# Mutating an antibody Fv against an eL8-family protein

The target is a ribosomal protein eL8/eL30/eS12/Gadd45 domain-containing protein from Nitrososphaerota, possibly just one domain of it.

Target sequence: MDVRKELGVIRLTGKYLIGFRQSYISVVRRSAKAVVLASNCPDDMRQKLELAAKISETPIIYSDLTAREIGQALGKPFSASTVAIIDPGNSSLLGEAS

The starting design is an antibody Fv with a heavy (VH) and a light (VL) variable domain, each numbered sequentially.

Starting sequences: VH: EVQLVESGGGLVQPGGSLRLSCAASEITFSDYSMRWVRQAPGKGLEWVSDISSDGSTSYADSVKGRFSISRDNSKNTMYLQMSDLRAEDTAVYYCARAEEDYYVGTDVWGQGTTVTVSS VL: DIQMTQSPASLSASVGDRVTISCQASQDIYGFLNWYQHKPGRAPKLLIFDADRLQTGVPSRFSGSGSGTHFTLTISSLQPEDIATYYCLQVYSYTLTFGGGTKVEIK

Modelled complex:
């Protein structure tokens, strides 16, 4: 799976929340369908998300992309350690769309 | 450079209503959570409310049920609708962009707008 | 809600002094704590985020430390422009809580 490509598809056809705080809240509220983590996501943020995602049964996608690369894939001028996927749109990131 | 400008403050009677606005000068406004913080005369800072980019909200207990935060991403503007105002709501109200990500660590505040609740 | 207890409530120090302000959380907030400087007539200003990371443009004499429930802000050499009230803010919870503030003055 090419996470960079799939984030580009989500940028154009889906809905997402960028950044740790919004992602964490969306996991706690069970509105996120998945969360993508940067390879350099800080340990304390990753651990907090992992606990919340376990409780809410939200999948976590551990990407090889750095926070800078995630920002670039979404066309943002800033880095992002996490992205919550609300609607994958035409992306295959959460599996084959039917 | 990012700027936030609050407006809508003023003098209002107890039980009255007032709507604050916070205009942002940045194209990425819709990516961030936004925040209201207030300071009553002689008091410390008090968090009031946050709103996520998708419209999810949170409120301090002191304002829950009376205040409503909202945003219009197409206008780069956030609002605070205040109802049933009380003397203890007298404060300078600041809008701020919430820190969203560890690697950016960006913080932006407005200069504040004053709300006075007095008969 | 998470209670944030900040101490001291005020302090007075000489230019060049090392100043330490502490903040205690009522429960584990890990490293999810920010420090703000607030001067009269100005907006609050972020100094430290995530307990120990210095915000861009903040002088290196400011530093933060701690994790869990006990946190400190240190000014290594107090300057006249550091006269302000300093606040901690926990950003761990869905609902946020400021500490009560520490007023710093030059004697």
């Amino acid at each position: 799976m090419d996470v960079r490509k799939e984030l580009g598809v989500i940028r154009l056809t889906g809905k997402y929340l960028i950044g740790f705080r919004q992602s964490y809240i969306s996991v706690v509220r069970r509105s996120a369908k998945a969360v993508v983590l940067a390879s350099n996501c800080p340990d304390d943020m990753r651990q907090k998300l992992e606990l919340a995602a376990k409780i809410s049964e939200t999948p976590i996608i551990y990407s090889d992309l750095t926070a800078r690369e995630i920002g670039q894939a979404l066309g943002k001028p800033f880095s992002a350690s996490t992205v919550a996927i609300i609607d994958p749109g035409n992306s295959s990131l959460l599996g084959e769309a039917s | 450079e990012v700027q936030l400008v609050e407006s809508g403050g003023g003098l209002v009677q107890p039980g009255g209503s007032l709507r604050l606005s916070c205009a942002a000068s940045e194209i990425t406004f819709s990516d961030y959570s936004m925040r209201w913080v207030r300071q009553a005369p002689g008091k410390g800072l008090e968090w009031v409310s946050d709103i996520s980019s998708d419209g999810s909200t949170s409120y301090a207990d002191s304002v829950k049920g009376r205040f409503s935060i909202s945003r219009d991403n197409s206008k780069n503007t956030m609002y605070l609708q205040m109802s049933d105002l009380r003397a203890e709501d007298t404060a300078v109200y600041y809008c701020a962009r919430a820190e969203e990500d560890y690697y950016v660590g960006t913080d932006v505040w407005g200069q504040g707008t004053t709300v006075t609740v007095s008969s | 809600d998470i209670q944030m207890t900040q101490s001291p409530a005020s302090l007075s120090a000489s230019v060049g002094d090392r100043v330490t302000i502490s903040c205690q959380a009522s429960q584990d907030i890990y490293g999810f704590l920010n420090w703000y400087q607030h001067k009269p007539g100005r907006a609050p200003k972020l100094l430290i985020f995530d307990a120990d990371r210095l915000q861009t443009g903040v002088p290196s004499r400011f530093s933060g430390s701690g994790s869990g429930t006990h946190f400190t802000l240190t000014i290594s050499s107090l300057q006249p422009e550091d006269i302000a009230t300093y606040y901690c803010l926990q950003v761990y919870s869905y609902t946020l809580t400021f500490g009560g503030g520490t007023k710093v003055e030059i004697k």

All structures and binding outcomes here are computational estimates, and none has been measured.

The Fv sits across two target helices and the neighbouring loops. VH E100 hydrogen-bonds to the target backbone at F20, R21 and Q22, while VH D31 and VH D50 form salt bridges with target K76 and R21, respectively. The rest of CDR-H3 reaches target P42, M45, F78 and S81, and VL covers target F20, I25, M45 and K48.

Each design is made from, and compared with, the current lead, which at first is the starting design.

## Design 1: VH S56R/E99K

What happens when two positive charges are introduced?

Prediction: The pair is strongly deleterious. In the current lead, VH S56 hydrogen-bonds to target R29, and VH E99 grazes target R21. The mutant has no reliable pose, but placing positive side chains near these arginines plausibly causes repulsion.

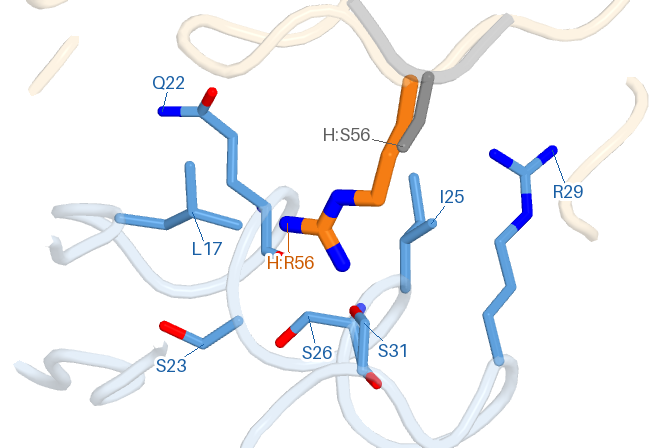
VH S56R overlaid on the current lead's pose near target I25 and R29, with the old side chain gray, the new one orange and target residues blue. Each close-up shows one of several predicted models, with close polar atoms joined by dashes; the discussion ignores those that don't recur across predictions.

## Design 2: VH S52Y/D54S

How does CDR-H2 respond to one larger and one smaller side chain?

Prediction: This design binds far more weakly. VH S52 only brushes target Q22, and VH D54 rests against target L17. Tyrosine may crowd the site or serine may give up packing, though the new pose is too uncertain to tell.

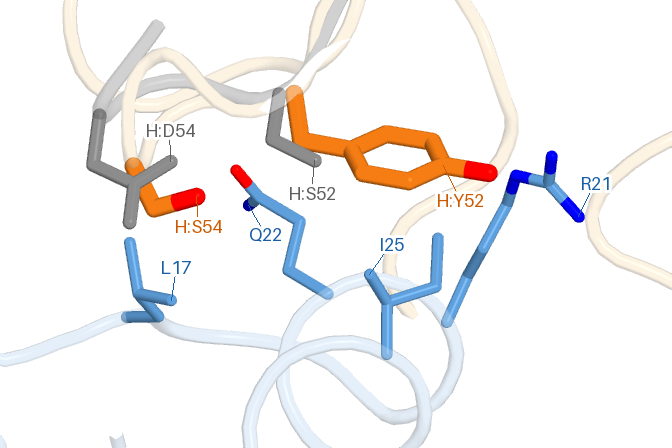
VH S52Y/D54S overlaid on the current lead's pose, with target L17, R21 and Q22.

## Design 3: VH T28D with VL F32W

What do an added acid and a bigger aromatic ring do?

Prediction: The result is a poorer binder. VH T28 lies against target P77 and F78, a nonpolar surface unlikely to suit aspartate. VL F32 fits against target F20, M45 and K48, where tryptophan could be too large. Neither explanation can be checked without a dependable pose.

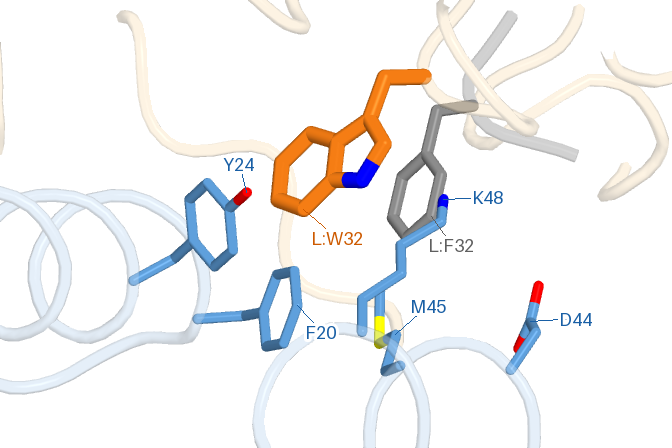
VL F32W beside target F20, M45 and K48.

## Design 4: VH S53G with VL G31D

What follows from adding a glycine in CDR-H2 and replacing one in CDR-L1?

Prediction: Binding weakens. VH S53 hydrogen-bonds to target Q22 through both backbone and side chain, and glycine lacks the hydroxyl. VL G31 has no persistent target contact, but replacing it could strain its loop. The mutant's placement is unresolved.

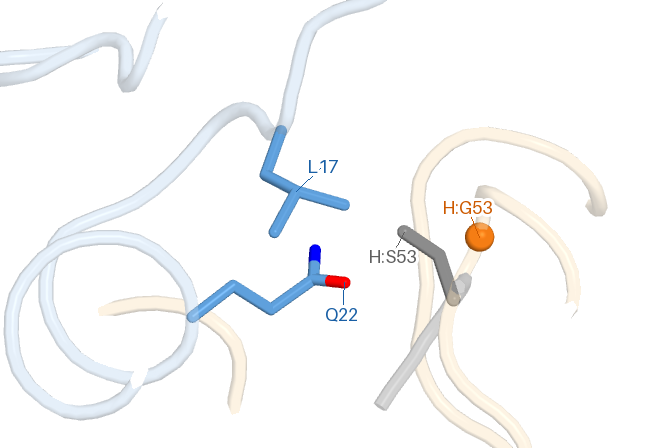
VH S53G beside target L17 and Q22.

## Design 5: VH V104P with VL Q55K

How do a proline in CDR-H3 and a lysine in CDR-L2 fare?

Prediction: Together they are deleterious. VH V104 leans on target F78, while VL Q55 has no regular contact with the target. Proline restricts the backbone and might reshape CDR-H3, although no trustworthy pose emerges to show this.

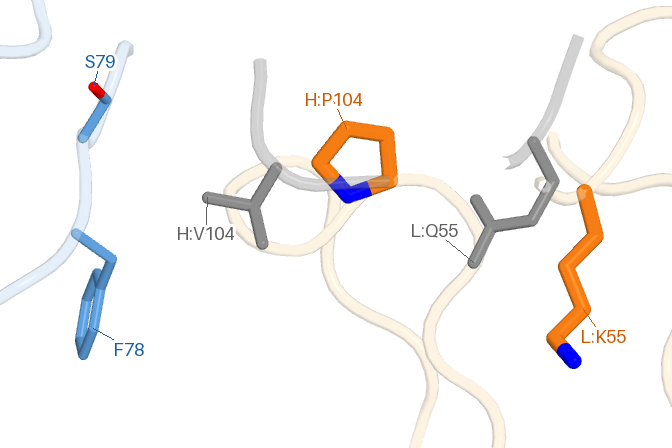
VH V104P and VL Q55K, shown with target F78 and S79.

## Design 6: VL F32S/D50G

What is the effect of shrinking two VL side chains?

Prediction: This is a much poorer binder. Serine cannot supply the broad surface that VL F32 presents to target F20, M45 and K48. VL D50 only skims target M45, so losing the ring is the likelier cause, but the mutations come together and leave the pose uncertain.

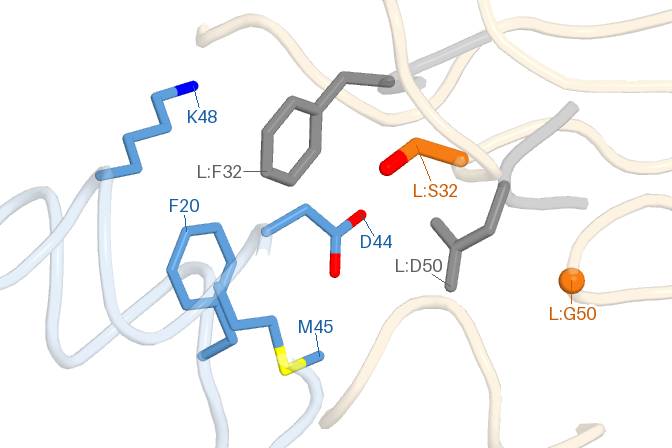
VL F32S/D50G near target F20, D44, M45 and K48.

## Design 7: VH D50F with VL D50R

What if both chains exchange their aspartate at position 50?

Prediction: Binding is much weaker. Phenylalanine cannot form the salt bridge that VH D50 makes with target R21. Arginine also adds bulk where VL D50 lightly meets target M45. The model cannot place this Fv reliably, so either could be responsible.

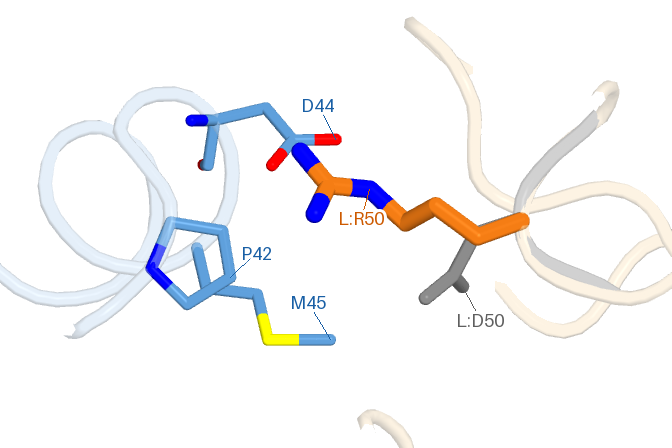
VL D50R overlaid on the current lead's pose, near target P42, D44 and M45.

## Design 8: VH T28K/Y102F

How does adding a lysine while removing a hydroxyl affect binding?

Prediction: The combination is highly deleterious. Lysine brings charge to where VH T28 meets target P77 and F78, which may be unfavorable. Phenylalanine keeps the ring that VH Y102 lays against target P42 and M45, so it looks milder, but no firm pose supports that reading.

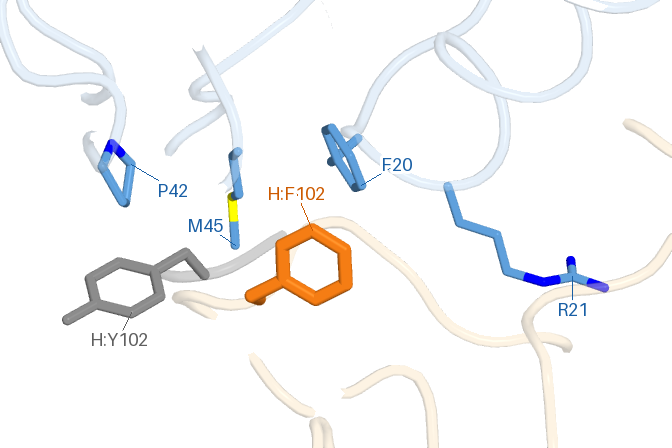
VH Y102F near target F20, P42 and M45.

## Design 9: VH D31N/S33Y

What happens when CDR-H1 loses a charge and gains a ring?

Prediction: The Fv binds far more weakly. VH D31 nestles against target I18, K76 and F78, and its backbone hydrogen-bonds to target Q22. Asparagine has a similar shape but cannot keep the salt bridge to K76. Tyrosine may also crowd Q22, which VH S33 just reaches. The new contacts cannot be established.

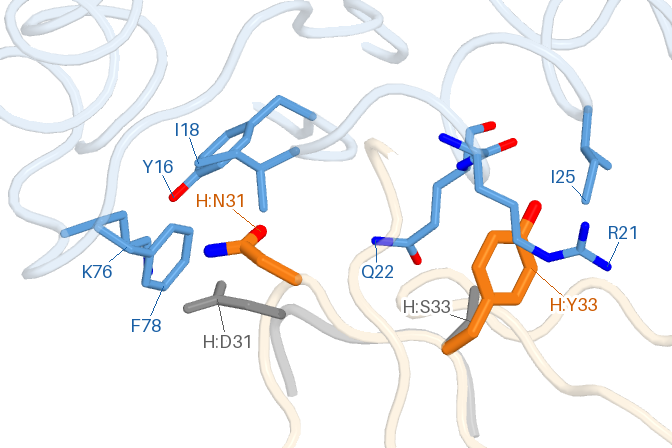
VH D31N/S33Y overlaid on the current lead's pose, with target I18, Q22, K76 and F78.

## Design 10: VH D31E/E100L

What comes of lengthening one acid and making another nonpolar?

Prediction: This design is a poorer binder. Glutamate retains the charge of VH D31 but may fit less well beside target K76. Leucine cannot reproduce the side-chain hydrogen bond from VH E100 to the backbone of target Q22. Both are inferences, as the binding pose is unclear.

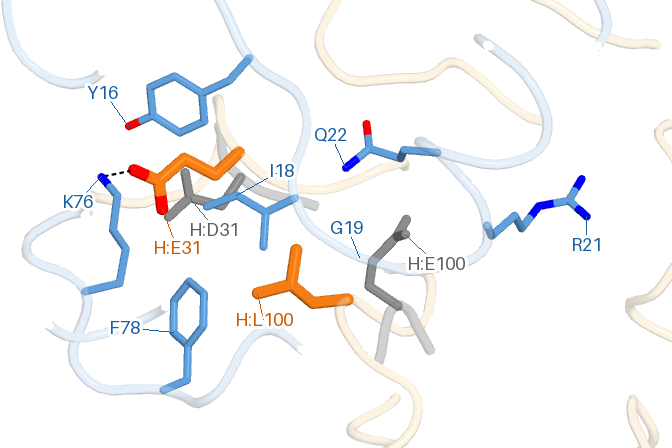
VH D31E/E100L among target I18, R21, Q22, K76 and F78.

## Design 11: VH R35S with VL G31S

How does a serine in each CDR1 change the outcome?

Prediction: The effect is strongly deleterious, and no convincing pose results. VH R35 sits near the like charge of target R21, and VL G31 makes no lasting contact, so the contacts do not explain the loss. Either residue may help shape the Fv itself.

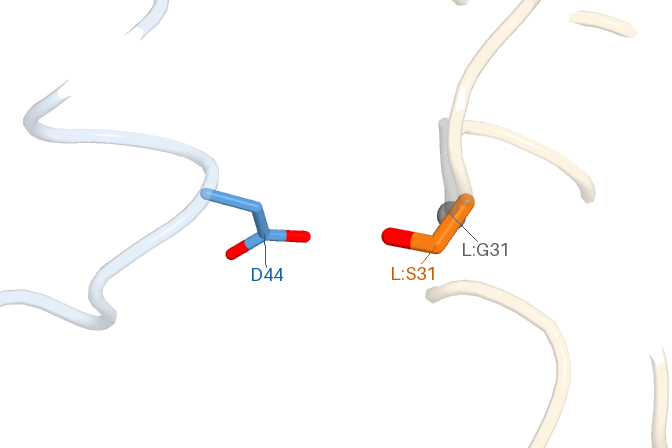
VL G31S overlaid on the current lead's pose, near target D44.

## Design 12: VH T28I with VL Y94I

What does an isoleucine in each chain do?

Prediction: The design binds more tightly and becomes the current lead, carrying both mutations forward. VH I28 keeps threonine's contact with target F78 but not with P77. A nonpolar side chain may suit this aromatic neighbour, consistent with the losses in designs placing aspartate or lysine here.

VL Y94 packs against target I25, whereas VL I94 makes a backbone hydrogen bond to target R21. The smaller side chain may let CDR-L3 settle differently. The gain cannot be assigned to either mutation alone.

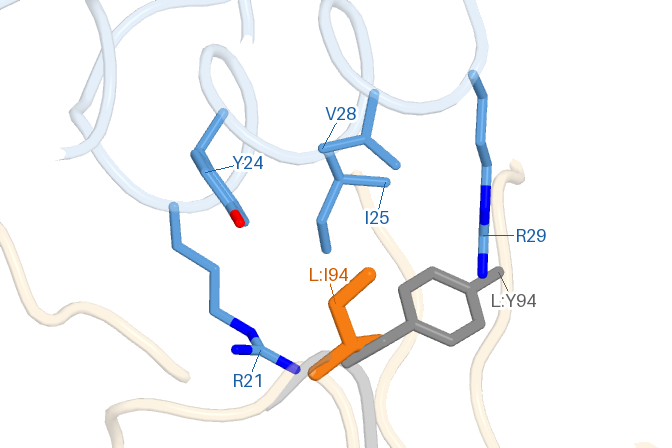
VL Y94I beside target R21, Y24, I25 and V28.

## Design 13: VH T57Q with VL D50A

How do a longer polar residue in CDR-H2 and an alanine in CDR-L2 fare?

Prediction: The pair is beneficial, and this design becomes the current lead. VH Q57 preserves threonine's backbone hydrogen bond to target R29. In the preceding lead, VL D50 lies near the like charge of target D44, while alanine makes no sustained contact. Relief of repulsion may help, though designs 6 and 7 also remove this charge and lose, perhaps through their other mutations.

Elsewhere, VH S58 gains a hydrogen bond to target R29, and VH E100 gains hydrogen bonds to the backbone of target R21 and Q22. VH Y102 loses its packing against target P42, as does VH Y103 against target A67 and S79.

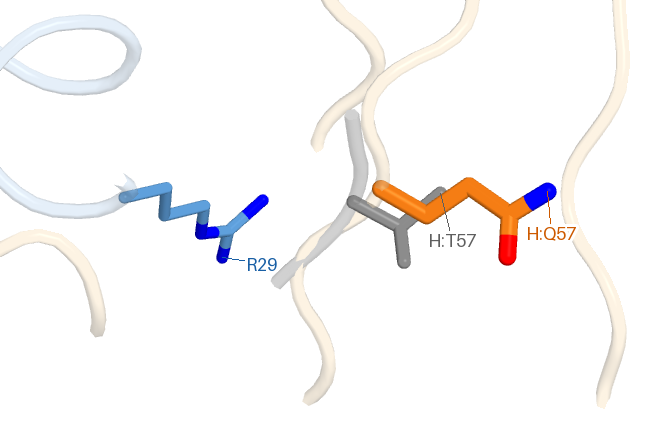
VH T57Q beside target R29.

## Design 14: VH Q57T with VL I94Y

What happens when these two positions return to their starting residues?

Prediction: The reversion gives a much poorer binder, with no well-defined pose. In the current lead, VL I94 packs against target I25 and V28 as well as bonding to R21 through its backbone, and tyrosine may disturb that fit. Threonine and glutamine at VH 57 have both bonded to target R29, which points tentatively to VL 94 as the cause.

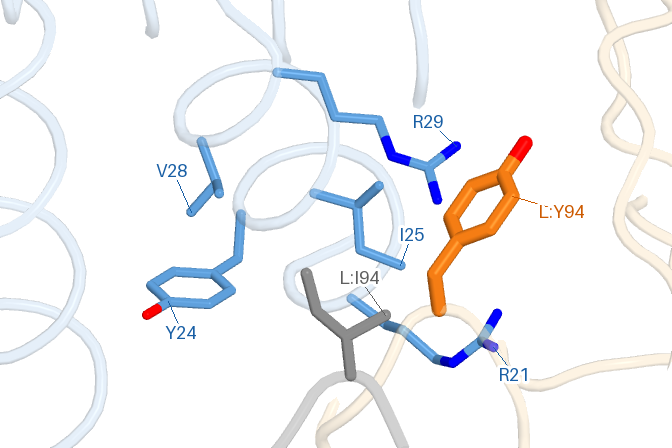
VL I94Y beside target R21, Y24, I25 and V28.

## Design 15: VH R35E/E100V

What follows from reversing one charge and removing another?

Prediction: Binding is weaker. VH E35 removes the like-charge pairing with target R21 but forms no steady contact of its own. VH V100 loses glutamate's hydrogen bonds to the backbone of target R21 and Q22. It packs against target I18 and F78 in place of G19 and Q22, and its backbone bond shifts from R21 to F20.

Nearby, VH S33 trades its hydrogen bond to target Q22 for packing. VH D101 loses its bond to target F20 and its contact with M45, and packs against A80 and S81. Together with design 10, this suggests that nonpolar packing is a poor substitute for the hydrogen bonds of VH E100.

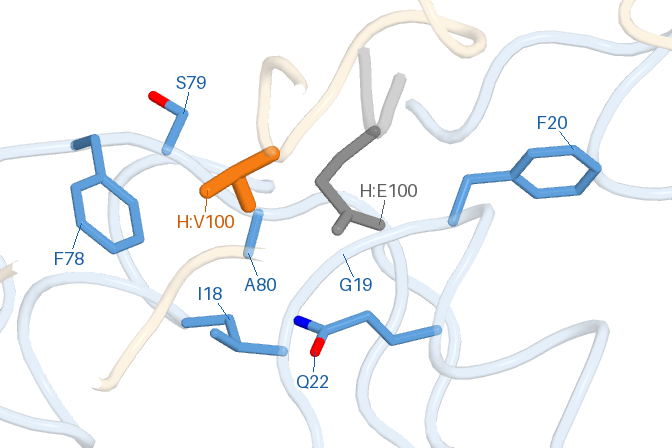
VH E100V among target I18, F20, Q22 and F78.

## Design 16: VH S53R with VL S93D

How does the interface respond when two serines become charged?

Prediction: The mutations are strongly deleterious. VH S53 hydrogen-bonds to target Q22, and arginine may be too long to take its place. VL S93 bonds to target R21 through its backbone, which aspartate could do in principle, but the mutant cannot be positioned with any certainty.

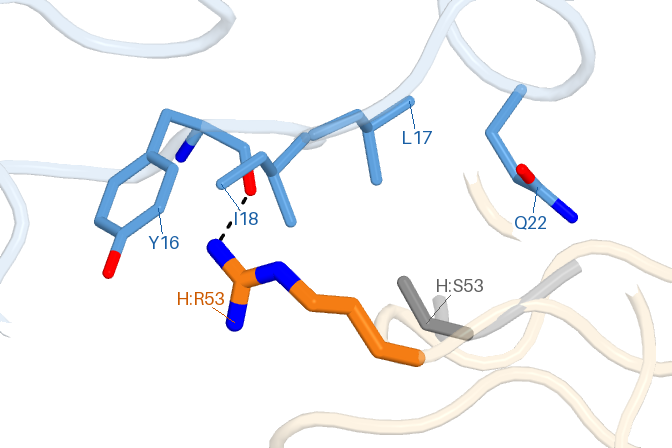
VH S53R near target L17, I18 and Q22.

## Design 17: VH D101T/Y103R

What does shifting CDR-H3 toward positive charge do?

Prediction: This Fv binds much more weakly. VH D101 hydrogen-bonds to target F20 and S81 and touches M45, and threonine may not match those bonds. VH Y103 covers target P42 and M45 and hydrogen-bonds to D44. Arginine could pair with D44 but gives up the ring, and no credible pose shows such a pairing.

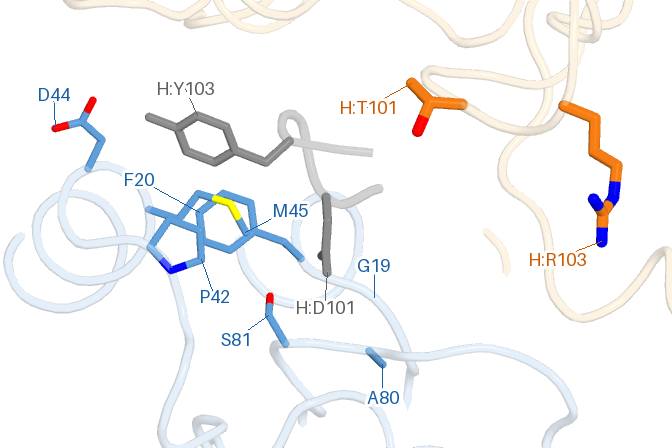
VH D101T/Y103R overlaid on the current lead's pose, with target F20, P42, D44, M45 and S81.

## Design 18: VH S58T/Y102L

What happens when serine gains a methyl group and tyrosine becomes leucine?

Prediction: This is a better binder and takes over as the current lead. VH T58 loses serine's hydrogen bond to target R29 and only brushes R21 and R29. VH L102 keeps tyrosine's packing against target M45 but drops its hydrogen bond to D44. VH D101 also loses a hydrogen bond to target S81. Leucine may fit the methionine better, but the contacts do not explain the gain.

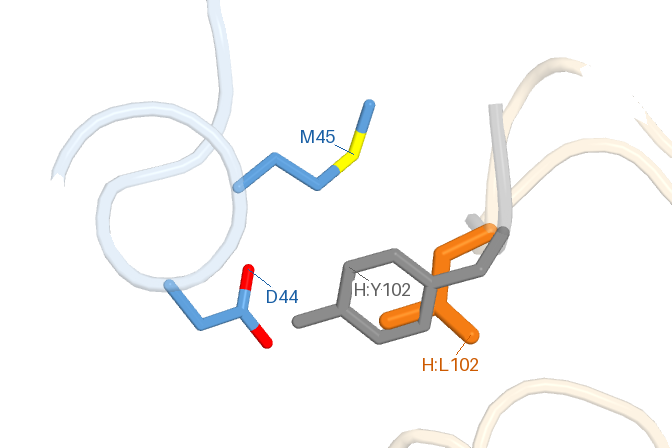
VH Y102L beside target D44 and M45.

## The final design

Design 18 is the best overall. It carries VH T28I/T57Q/S58T/Y102L and VL D50A/Y94I, has a confidently modelled interface, and is predicted to bind far more tightly than the starting design.

Final sequences: VH: EVQLVESGGGLVQPGGSLRLSCAASEIIFSDYSMRWVRQAPGKGLEWVSDISSDGSQTYADSVKGRFSISRDNSKNTMYLQMSDLRAEDTAVYYCARAEEDLYVGTDVWGQGTTVTVSS VL: DIQMTQSPASLSASVGDRVTISCQASQDIYGFLNWYQHKPGRAPKLLIFAADRLQTGVPSRFSGSGSGTHFTLTISSLQPEDIATYYCLQVYSITLTFGGGTKVEIK

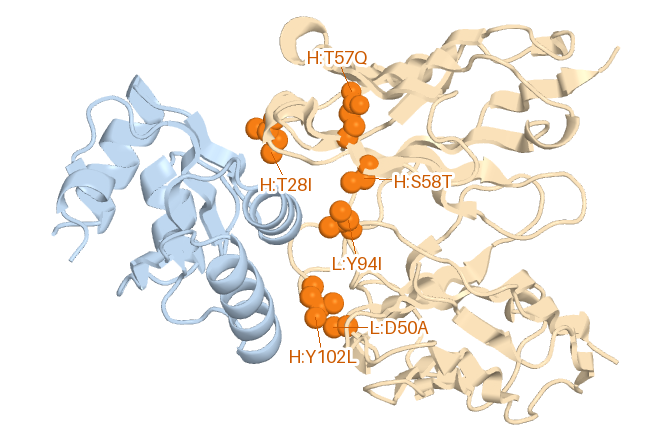
The final complex, with the target pale blue, the binder pale orange and side chains that differ from the start as orange spheres.

## What this target wants from a binder

Every design changes two positions, so preferences for single residues remain inferences.

The predictions favor a polar core around target R21 and Q22. Glutamate at VH 100 bonds to the target backbone, serine at VH 53 bonds to Q22, and aspartate at VH 50 pairs with R21. Aspartate at VH 31 adds a salt bridge to target K76, while the backbones of VH Q57, VL Y92, VL S93 and VL I94 supply further hydrogen bonds.

Around that core, the predictions favor nonpolar side chains of moderate size: isoleucine at VH 28 against target F78, leucine at VH 102 against M45, and isoleucine at VL 94 against Y24 and I25. They also favor keeping the rings of VH Y103 and VL F32 against target M45, and a small neutral residue at VL 50 near target D44.

The predictions disfavor charge at VH 28, nonpolar replacements for VH E100, large rings at VH 33 or VH 52, and added positive charge near target R21 and R29. They also favor leaving VH R35 in place, since both designs that remove its apparent repulsion are predicted to bind more weakly.